The target is a SnoaL-like domain-containing protein from Fulvivirga.

Target sequence: MSYLEKEKELQTMVNTGQLMDAFEKFYAEDVVLVEPSGDKFVGKEEARKHEIEFLGKVEAFHSAGITKITSNEEEATTCAEVWMEVTFKGMDAPMKLEQVAVKQWEGDQVKHERFYFNA

Starting nanobody: QVQLQESGGGLVQAGGSLRLSCAASGRTSGIYVMGWFRQAPGTEREFVAAILWSGGSTYYADSVKGRFTISIDKAKNTVYLQMNSLKPEDTAVYYCAALDLYGGPSDALYWGQGTQVTVSS

Predicted structure:
């Protein structure tokens, strides 16, 4: 299975409301997540706490999708431009969140992920 | 901590216009959404408008669509609410709010102190 196909599988799980299942399945124990702010979450336990904190701010998940997806198979790197439509607690309106995720893979596991949104 | 300071409120005639500003300071690198809420006496605080910090996607309550415009100046860490065609029912204290995805209260927004808008007939 190519890295492009792995990324598509991961994103399909996220897009169908299985974010934590995708996280547990694909992310390495020593993963590093880097947020657009530059904040780093080192190791799967810290990354898990971060994902749970994000989910705790969500009142409702409505939909999600991929606008662009590509890979460099030789470098085991994937890039996905993704969106999700959510209502955050307290905001009272659905919002469309858009970002780019750049992943570095090792085998079947994500070792590093950097998120970008328009700064 | 994020601090929010509103300005630009005041008294205006019905049909008039007013522009509110909200300056964000402190640790603003994690702000994901900025927005405006309002509260008239004896009512619950209600959503008015929101903007994604990243790219200018905007969201409005039905009662203000077509009349209010939210915008952002990232260089000044400031969000604006342009209020046109004001009606007496727009009279309220307007609050700026921020959502920080990377810190802050997990189930709460940061709030400003509010600025009064009064629309006379």
């Amino acid at each position: 299975m190519s890295y492009l196909e792995k990324e598509k599988e991961l994103q399909t799980m996220v897009n169908t409301g299985q974010l934590m299942d995708a996280f547990e399945k694909f992310y390495a124990e020593d993963v590093v997540l880097v947020e657009p702010s530059g904040d780093k979450f080192v190791g799967k336990e810290e990354a898990r706490k971060h994902e749970i904190e994000f989910l705790g701010k969500v009142e409702a998940f409505h939909s999600a999708g991929i606008t662009k997806i590509t890979s460099n198979e030789e470098e085991a790197t994937t890039c996905a431009e993704v969106w999700m439509e959510v209502t955050f607690k307290g905001m009272d309106a659905p919002m469309k969140l858009e970002q780019v995720a750049v992943k570095q893979w090792e085998g079947d596991q994500v070792k590093h992920e950097r998120f970008y949104f328009n700064a | 901590q994020v601090q929010l300071q509103e300005s630009g409120g005041g008294l205006v005639q019905a049909g008039g216009s007013l522009r509110l500003s909200c300056a964000a300071s402190g640790r603003t690198s994690g702000i994901y959404v900025m927005g405006w809420f309002r509260q008239a006496p004896g009512t619950e605080r209600e959503f008015v408008a929101a903007i994604l910090w990243s790219g200018g996607s905007t969201y409005y309550a039905d009662s203000v669509k077509g009349r209010f415009t939210i915008s952002i100046d990232k260089a000044k860490n400031t969000v604006y609410l342009q209020m046109n065609s004001l009606k007496p029912e727009d009279t309220a204290v307007y609050y700026c709010a921020a959502l920080d995805l990377y810190g802050g209260p997990s189930d709460a927004l940061y709030w400003g102190q509010g600025t009064q808008v009064t629309v006379s007939s």

Every structure, gain, loss and tie described here is a computational estimate rather than a measurement.

## Trial 1: L99Y, L101W, D107E

In the binder's CDR3 loop, L99 rests on target F88, L101 contacts target F54, F88 and K57, and D107 grazes target K89. The triple mutant underperforms the starting design in silico. It cannot be placed reliably, so crowding by the larger rings is only a guess.

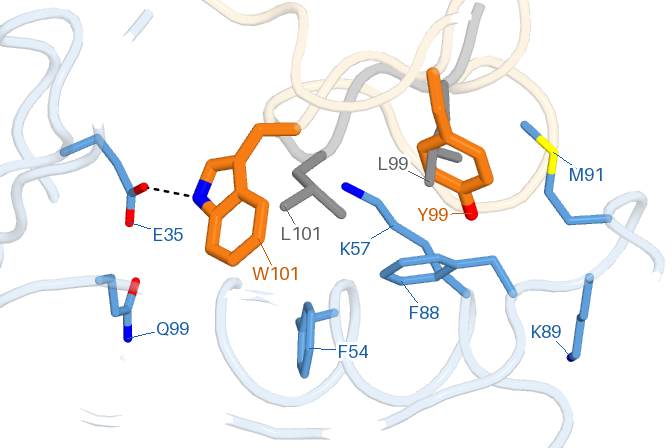
L101W and L99Y near target F54, K57 and F88, with old side chains gray, new ones orange and target residues blue. Throughout, dashed lines are the polar contacts of just the one model drawn; a bond that most other predictions lack is treated as absent in the text.

## Trial 2: Y102L, P105S, S106R

Binder Y102 lies against target E35, P36, H50 and F117, while the other two positions brush target K57. This set is computed to be unfavorable, with no dependable binding geometry to explain why.

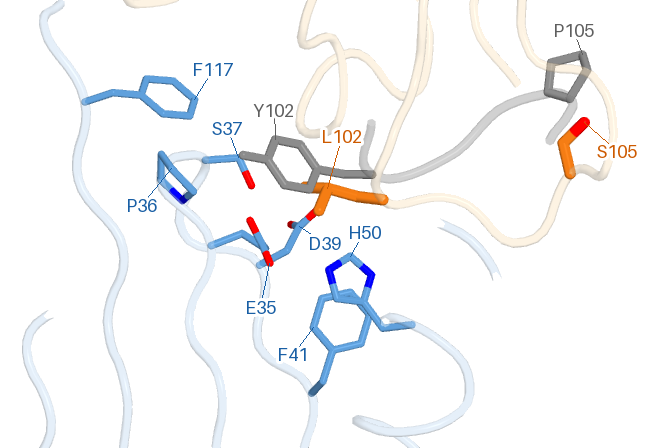
Y102L and P105S near target E35, P36, H50 and F117.

## Trial 3: Y32I, P105A

Y32, in CDR1, covers target L97 and F117, and P105 skims target K57. The variant outperforms the starting design in silico and becomes the parent for further mutations. I32 now meets target F88, while A105 remains peripheral. A compact hydrophobe may suit this aromatic patch, though neither mutation is tested alone.

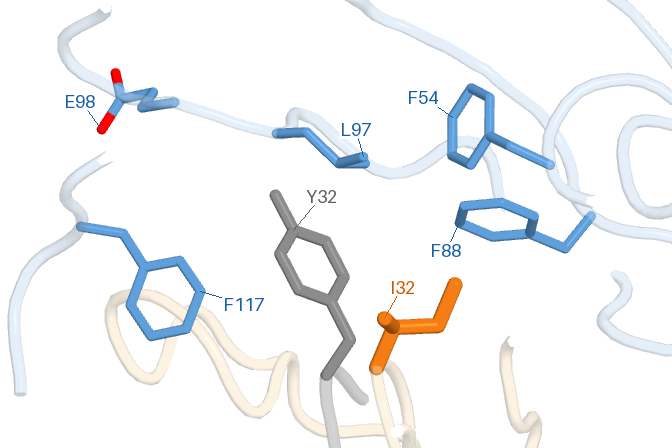
Y32I beside target F88, L97 and F117.

## Trial 4: S29G, L52S, Y102L

In the new parent, S29 and Y102 hydrogen-bond to target D39, Y102 also contacts target F41, and CDR2's L52 sits on target M95 and L97. The result is far inferior by the score. No trustworthy pose emerges, but removing both hydroxyls and a hydrophobic contact could be costly.

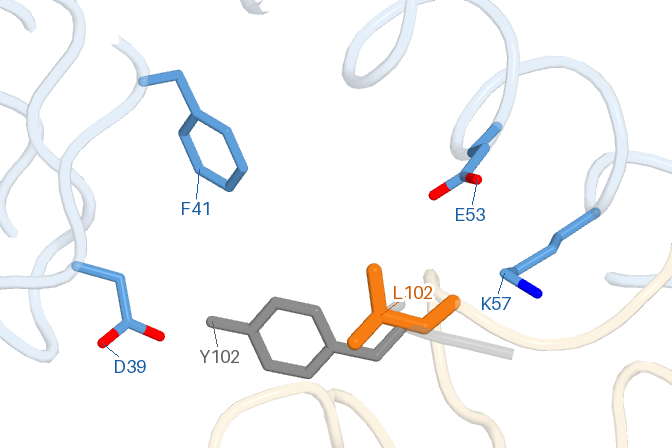
Y102L, overlaid on the parent's pose, near target D39 and F41.

## Trial 5: I32M, Y102D, S106N

I32 touches target F88, Y102 engages target D39 and F41, and S106 grazes target K57. In silico, the combination underperforms. M32 additionally reaches target L97, but D102 loses both of tyrosine's partners. An acid is probably a poor neighbor for target D39.

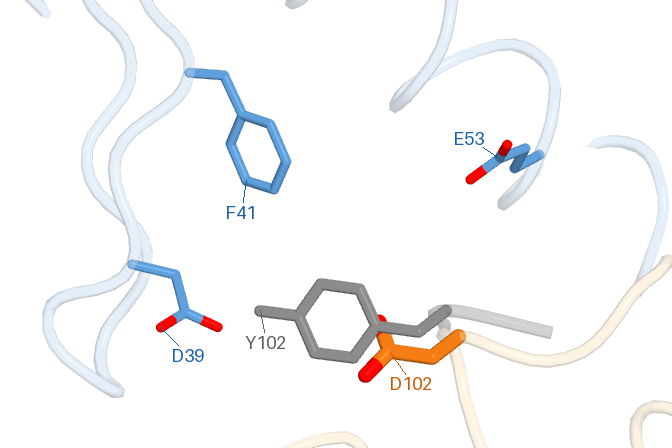
Y102D near target D39, F41 and E53.

## Trial 6: M34L, Y59K, G104P

Y59, in CDR2, leans on target M95 and hydrogen-bonds to the target's K96 backbone. M34 has no stable partner, and G104 skims target E53 and K57. Superior by the score, this variant becomes the parent. K59 gives up the hydrogen bond but stretches along target A93, P94 and M95. That broader contact may help, as might proline stiffening CDR3.

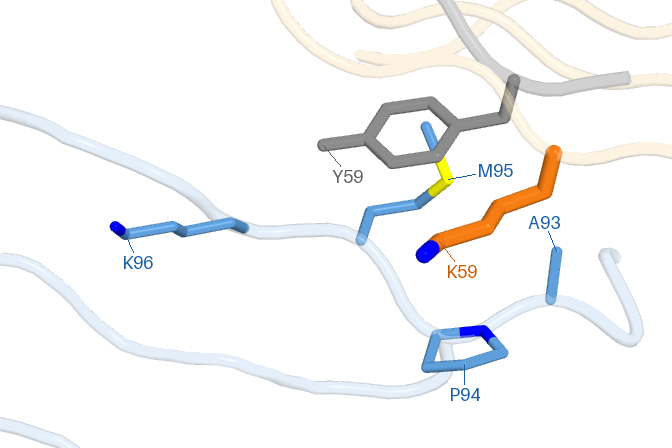
Y59K alongside target A93, P94, M95 and K96.

## Trial 7: S29E, L52V, L109D

S29 now lacks a steady contact, L52 meets target M95 and L97, and CDR3's L109 covers target G90 and M91. These mutations are computed to be strongly unfavorable. V52 keeps its partners, whereas D109 only brushes target K89. Putting a charge where leucine shielded methionine is a plausible cause.

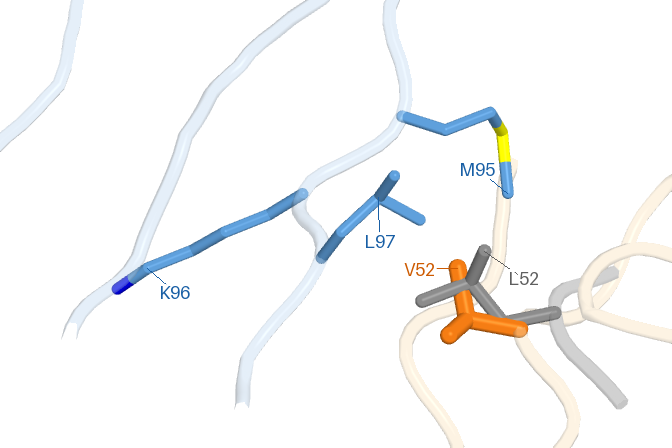
L52V beside target M95, K96 and L97.

## Trial 8: Y102F, P104V, L109Y

Within CDR3, Y102 contacts target E35, P104 lightly touches target E53 and K57, and L109 lies over target G90 and M91. The variant underperforms by a wide margin in silico. Its placement is too uncertain for contacts to explain the drop.

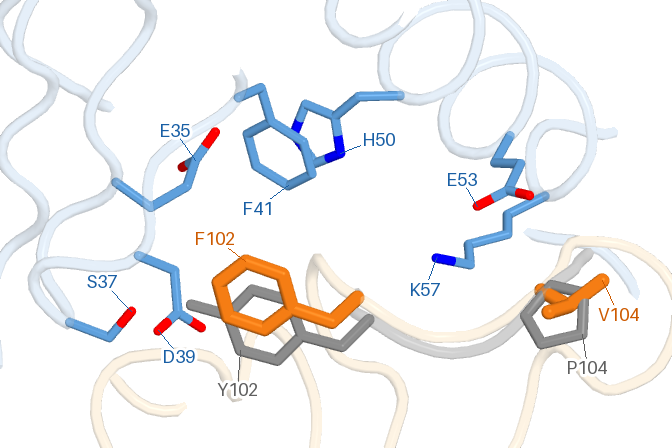
Y102F and P104V near target E35, E53 and K57.

## Trial 9: I51V, L99Y, P104D

I51 grazes target M95, L99 rests on target F88, and P104 sits near target E53 and K57. By the score, the mutant is inferior. Y99 adds a hydrogen bond to the target's K57 backbone, but D104 lands close to target E53, and repulsion between the acids may outweigh that gain.

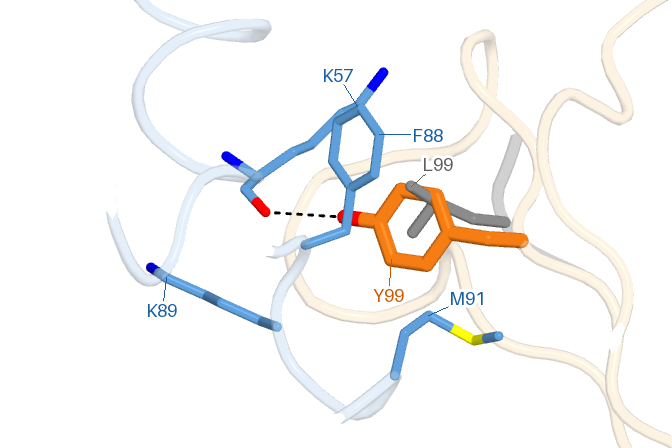
L99Y among target K57, F88 and M91.

## Trial 10: I32F, G103Q, L109M

I32 meets target F88, G103's backbone hydrogen-bonds to target K57, and L109 covers target G90 and M91. The computed effect is about neutral, so the parent stays. All those contacts survive, which may explain the tie, although F32 also reaches target L97 and F117.

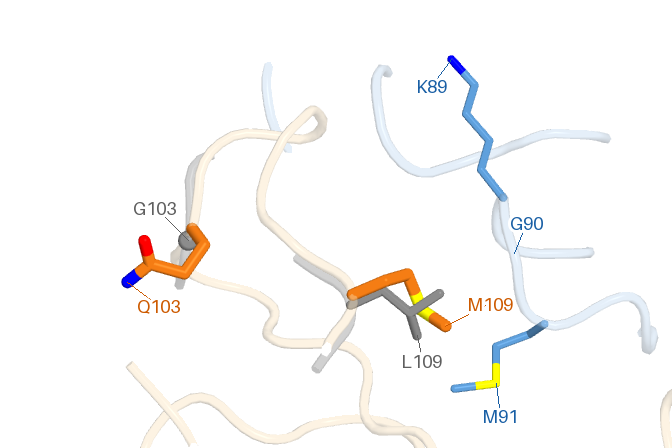
L109M and G103Q, shown with target K89, G90 and M91.

## Trial 11: L52K, S57H

In CDR2, L52 presses against target M95 and L97, while S57 skims target M95 and K96. The pair underperforms in silico, even though K52 gains a salt bridge to target E98 and a hydrogen bond to the target's K96 backbone. Lost packing nearby may matter more: binder A50 leaves target M95, and binder K59 leaves target P94.

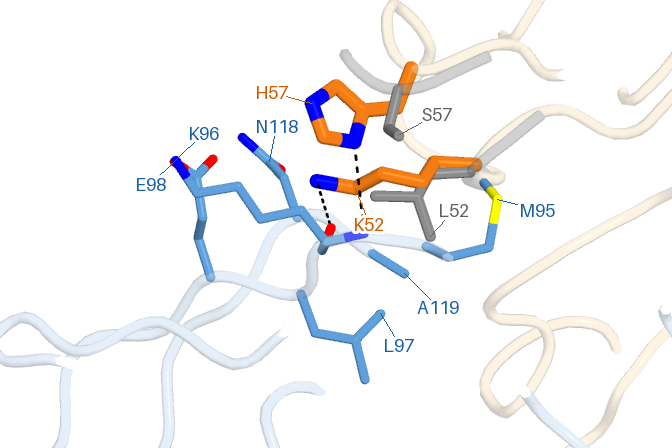
L52K and S57H near target M95, K96 and E98.

## Trial 12: S29H, S54N, L101M

S29 has no regular partner, S54 touches target N118, and L101 contacts target F54, F117 and K57. The variant roughly ties by the score and is not kept. N54 still meets target N118, and M101 retains target F54 and K57, suggesting that methionine can stand in for leucine.

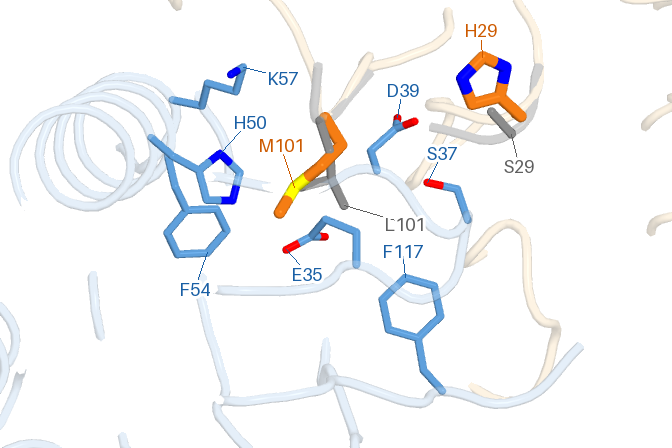
L101M and S29H with target S37, D39, F54 and K57.

## Trial 13: L99V, D100Y, Y102F

L99 sits on target F88, D100's backbone hydrogen-bonds to target K57, and Y102 meets target E35. Together, the mutations are computed to be unfavorable. All three positions keep their partners, so the cost may lie elsewhere: binder V33 loses target M91, and binder A105 loses its backbone hydrogen bond to target E53.

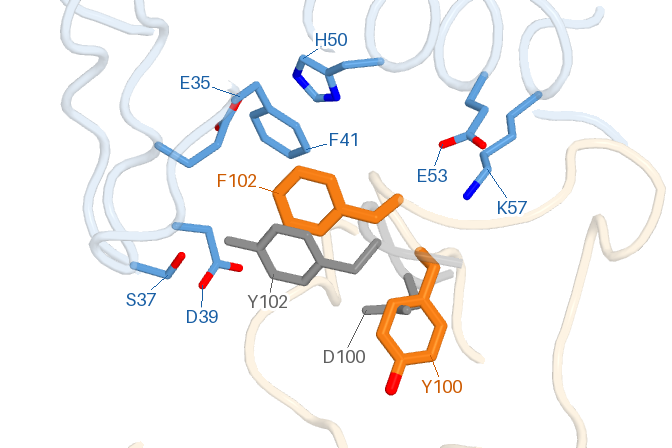
Y102F and D100Y near target E35, F41, H50 and K57.

## Trial 14: L34I, L101Y, Y102F

L34 brushes target M91, L101 engages target F54, F117 and K57, and Y102 touches target E35. This design is inferior to the parent by the score. Yet Y101 adds hydrogen bonds to target E35 and H50, and F102 reaches target D39 and F41, so the contacts offer no clear explanation.

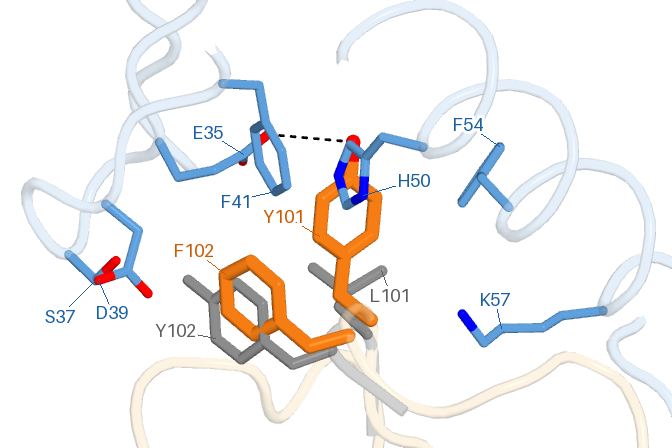
L101Y and Y102F among target E35, F41, H50 and F54.

## Trial 15: L34Y, S54R, G103Y

L34 grazes target M91, S54 contacts target N118, and G103's backbone bonds to target K57. The mutant underperforms heavily in silico. R54 and Y103 gain contacts, but binder A105 and A108 lose theirs with target E53 and K57, respectively. The added bulk may shift CDR3 along that helix.

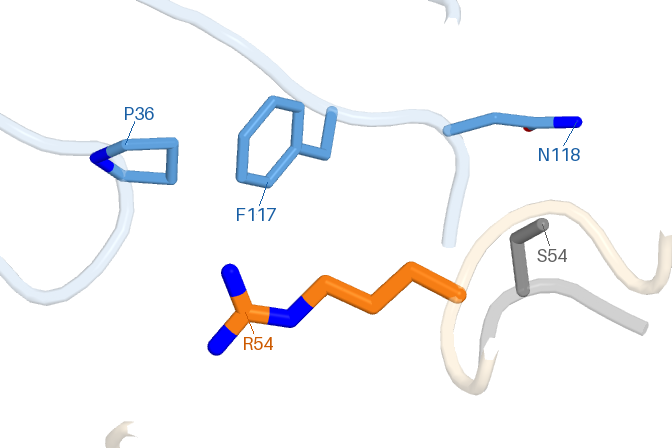
S54R near target P36, F117 and N118.

## Trial 16: V33Q, L52E, G103A

V33, in CDR1, lies against target F88 and M91, L52 covers target M95 and L97, and G103's backbone bonds to target K57. The set is computed to be favorable and is kept. Q33 and E52 both contact target M95 while hydrogen-bonding to the target backbone at A93 and K96, respectively. A103 preserves glycine's bond. Pairing packing with backbone recognition may explain the gain, though no mutation can be credited alone.

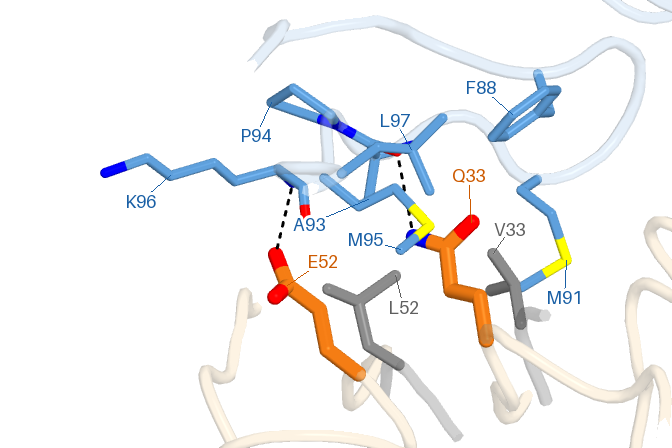
V33Q and L52E beside target M91, A93, M95 and K96.

## What this target wants

The best design comes from trial 16 and carries Y32I, V33Q, M34L, L52E, Y59K, G103A, G104P and P105A. It far outperforms the start in silico, with a moderately confident predicted interface.

Final sequence: QVQLQESGGGLVQAGGSLRLSCAASGRTSGIIQLGWFRQAPGTEREFVAAIEWSGGSTKYADSVKGRFTISIDKAKNTVYLQMNSLKPEDTAVYYCAALDLYAPASDALYWGQGTQVTVSS

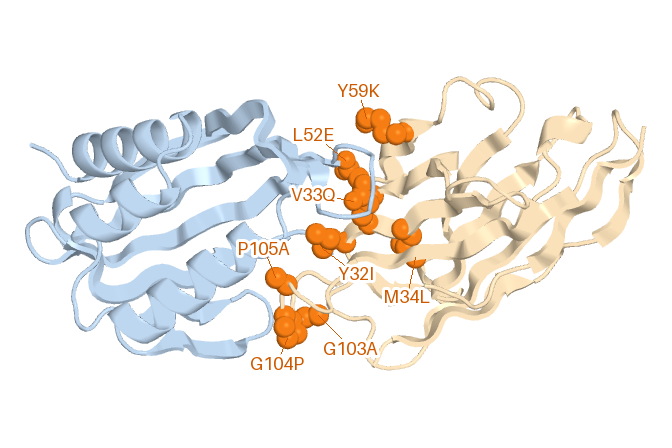
The final complex, with the target pale blue, the binder pale orange and side chains that differ from the start as orange spheres.

The predictions favor hydrophobic cover over target F54, F88, M91 and M95, supplied by binder I32, L99, L101, L109 and framework F37. Around that patch, they favor polar side chains that reach the target backbone, as binder Q33, E52 and S54 do. CDR3 holds target E53 and K57 through backbone hydrogen bonds from binder positions 101, 103 and 105, with compact alanine and proline residues at 103 to 105.

They also favor keeping binder Y102: every variant replacing it underperforms, although always alongside other mutations. With the same caveat, they argue against acids at binder positions 104 and 109 and large rings at 99, 101 and 103. Extra contacts alone are a poor guide, since several variants gain them and still fall behind in silico.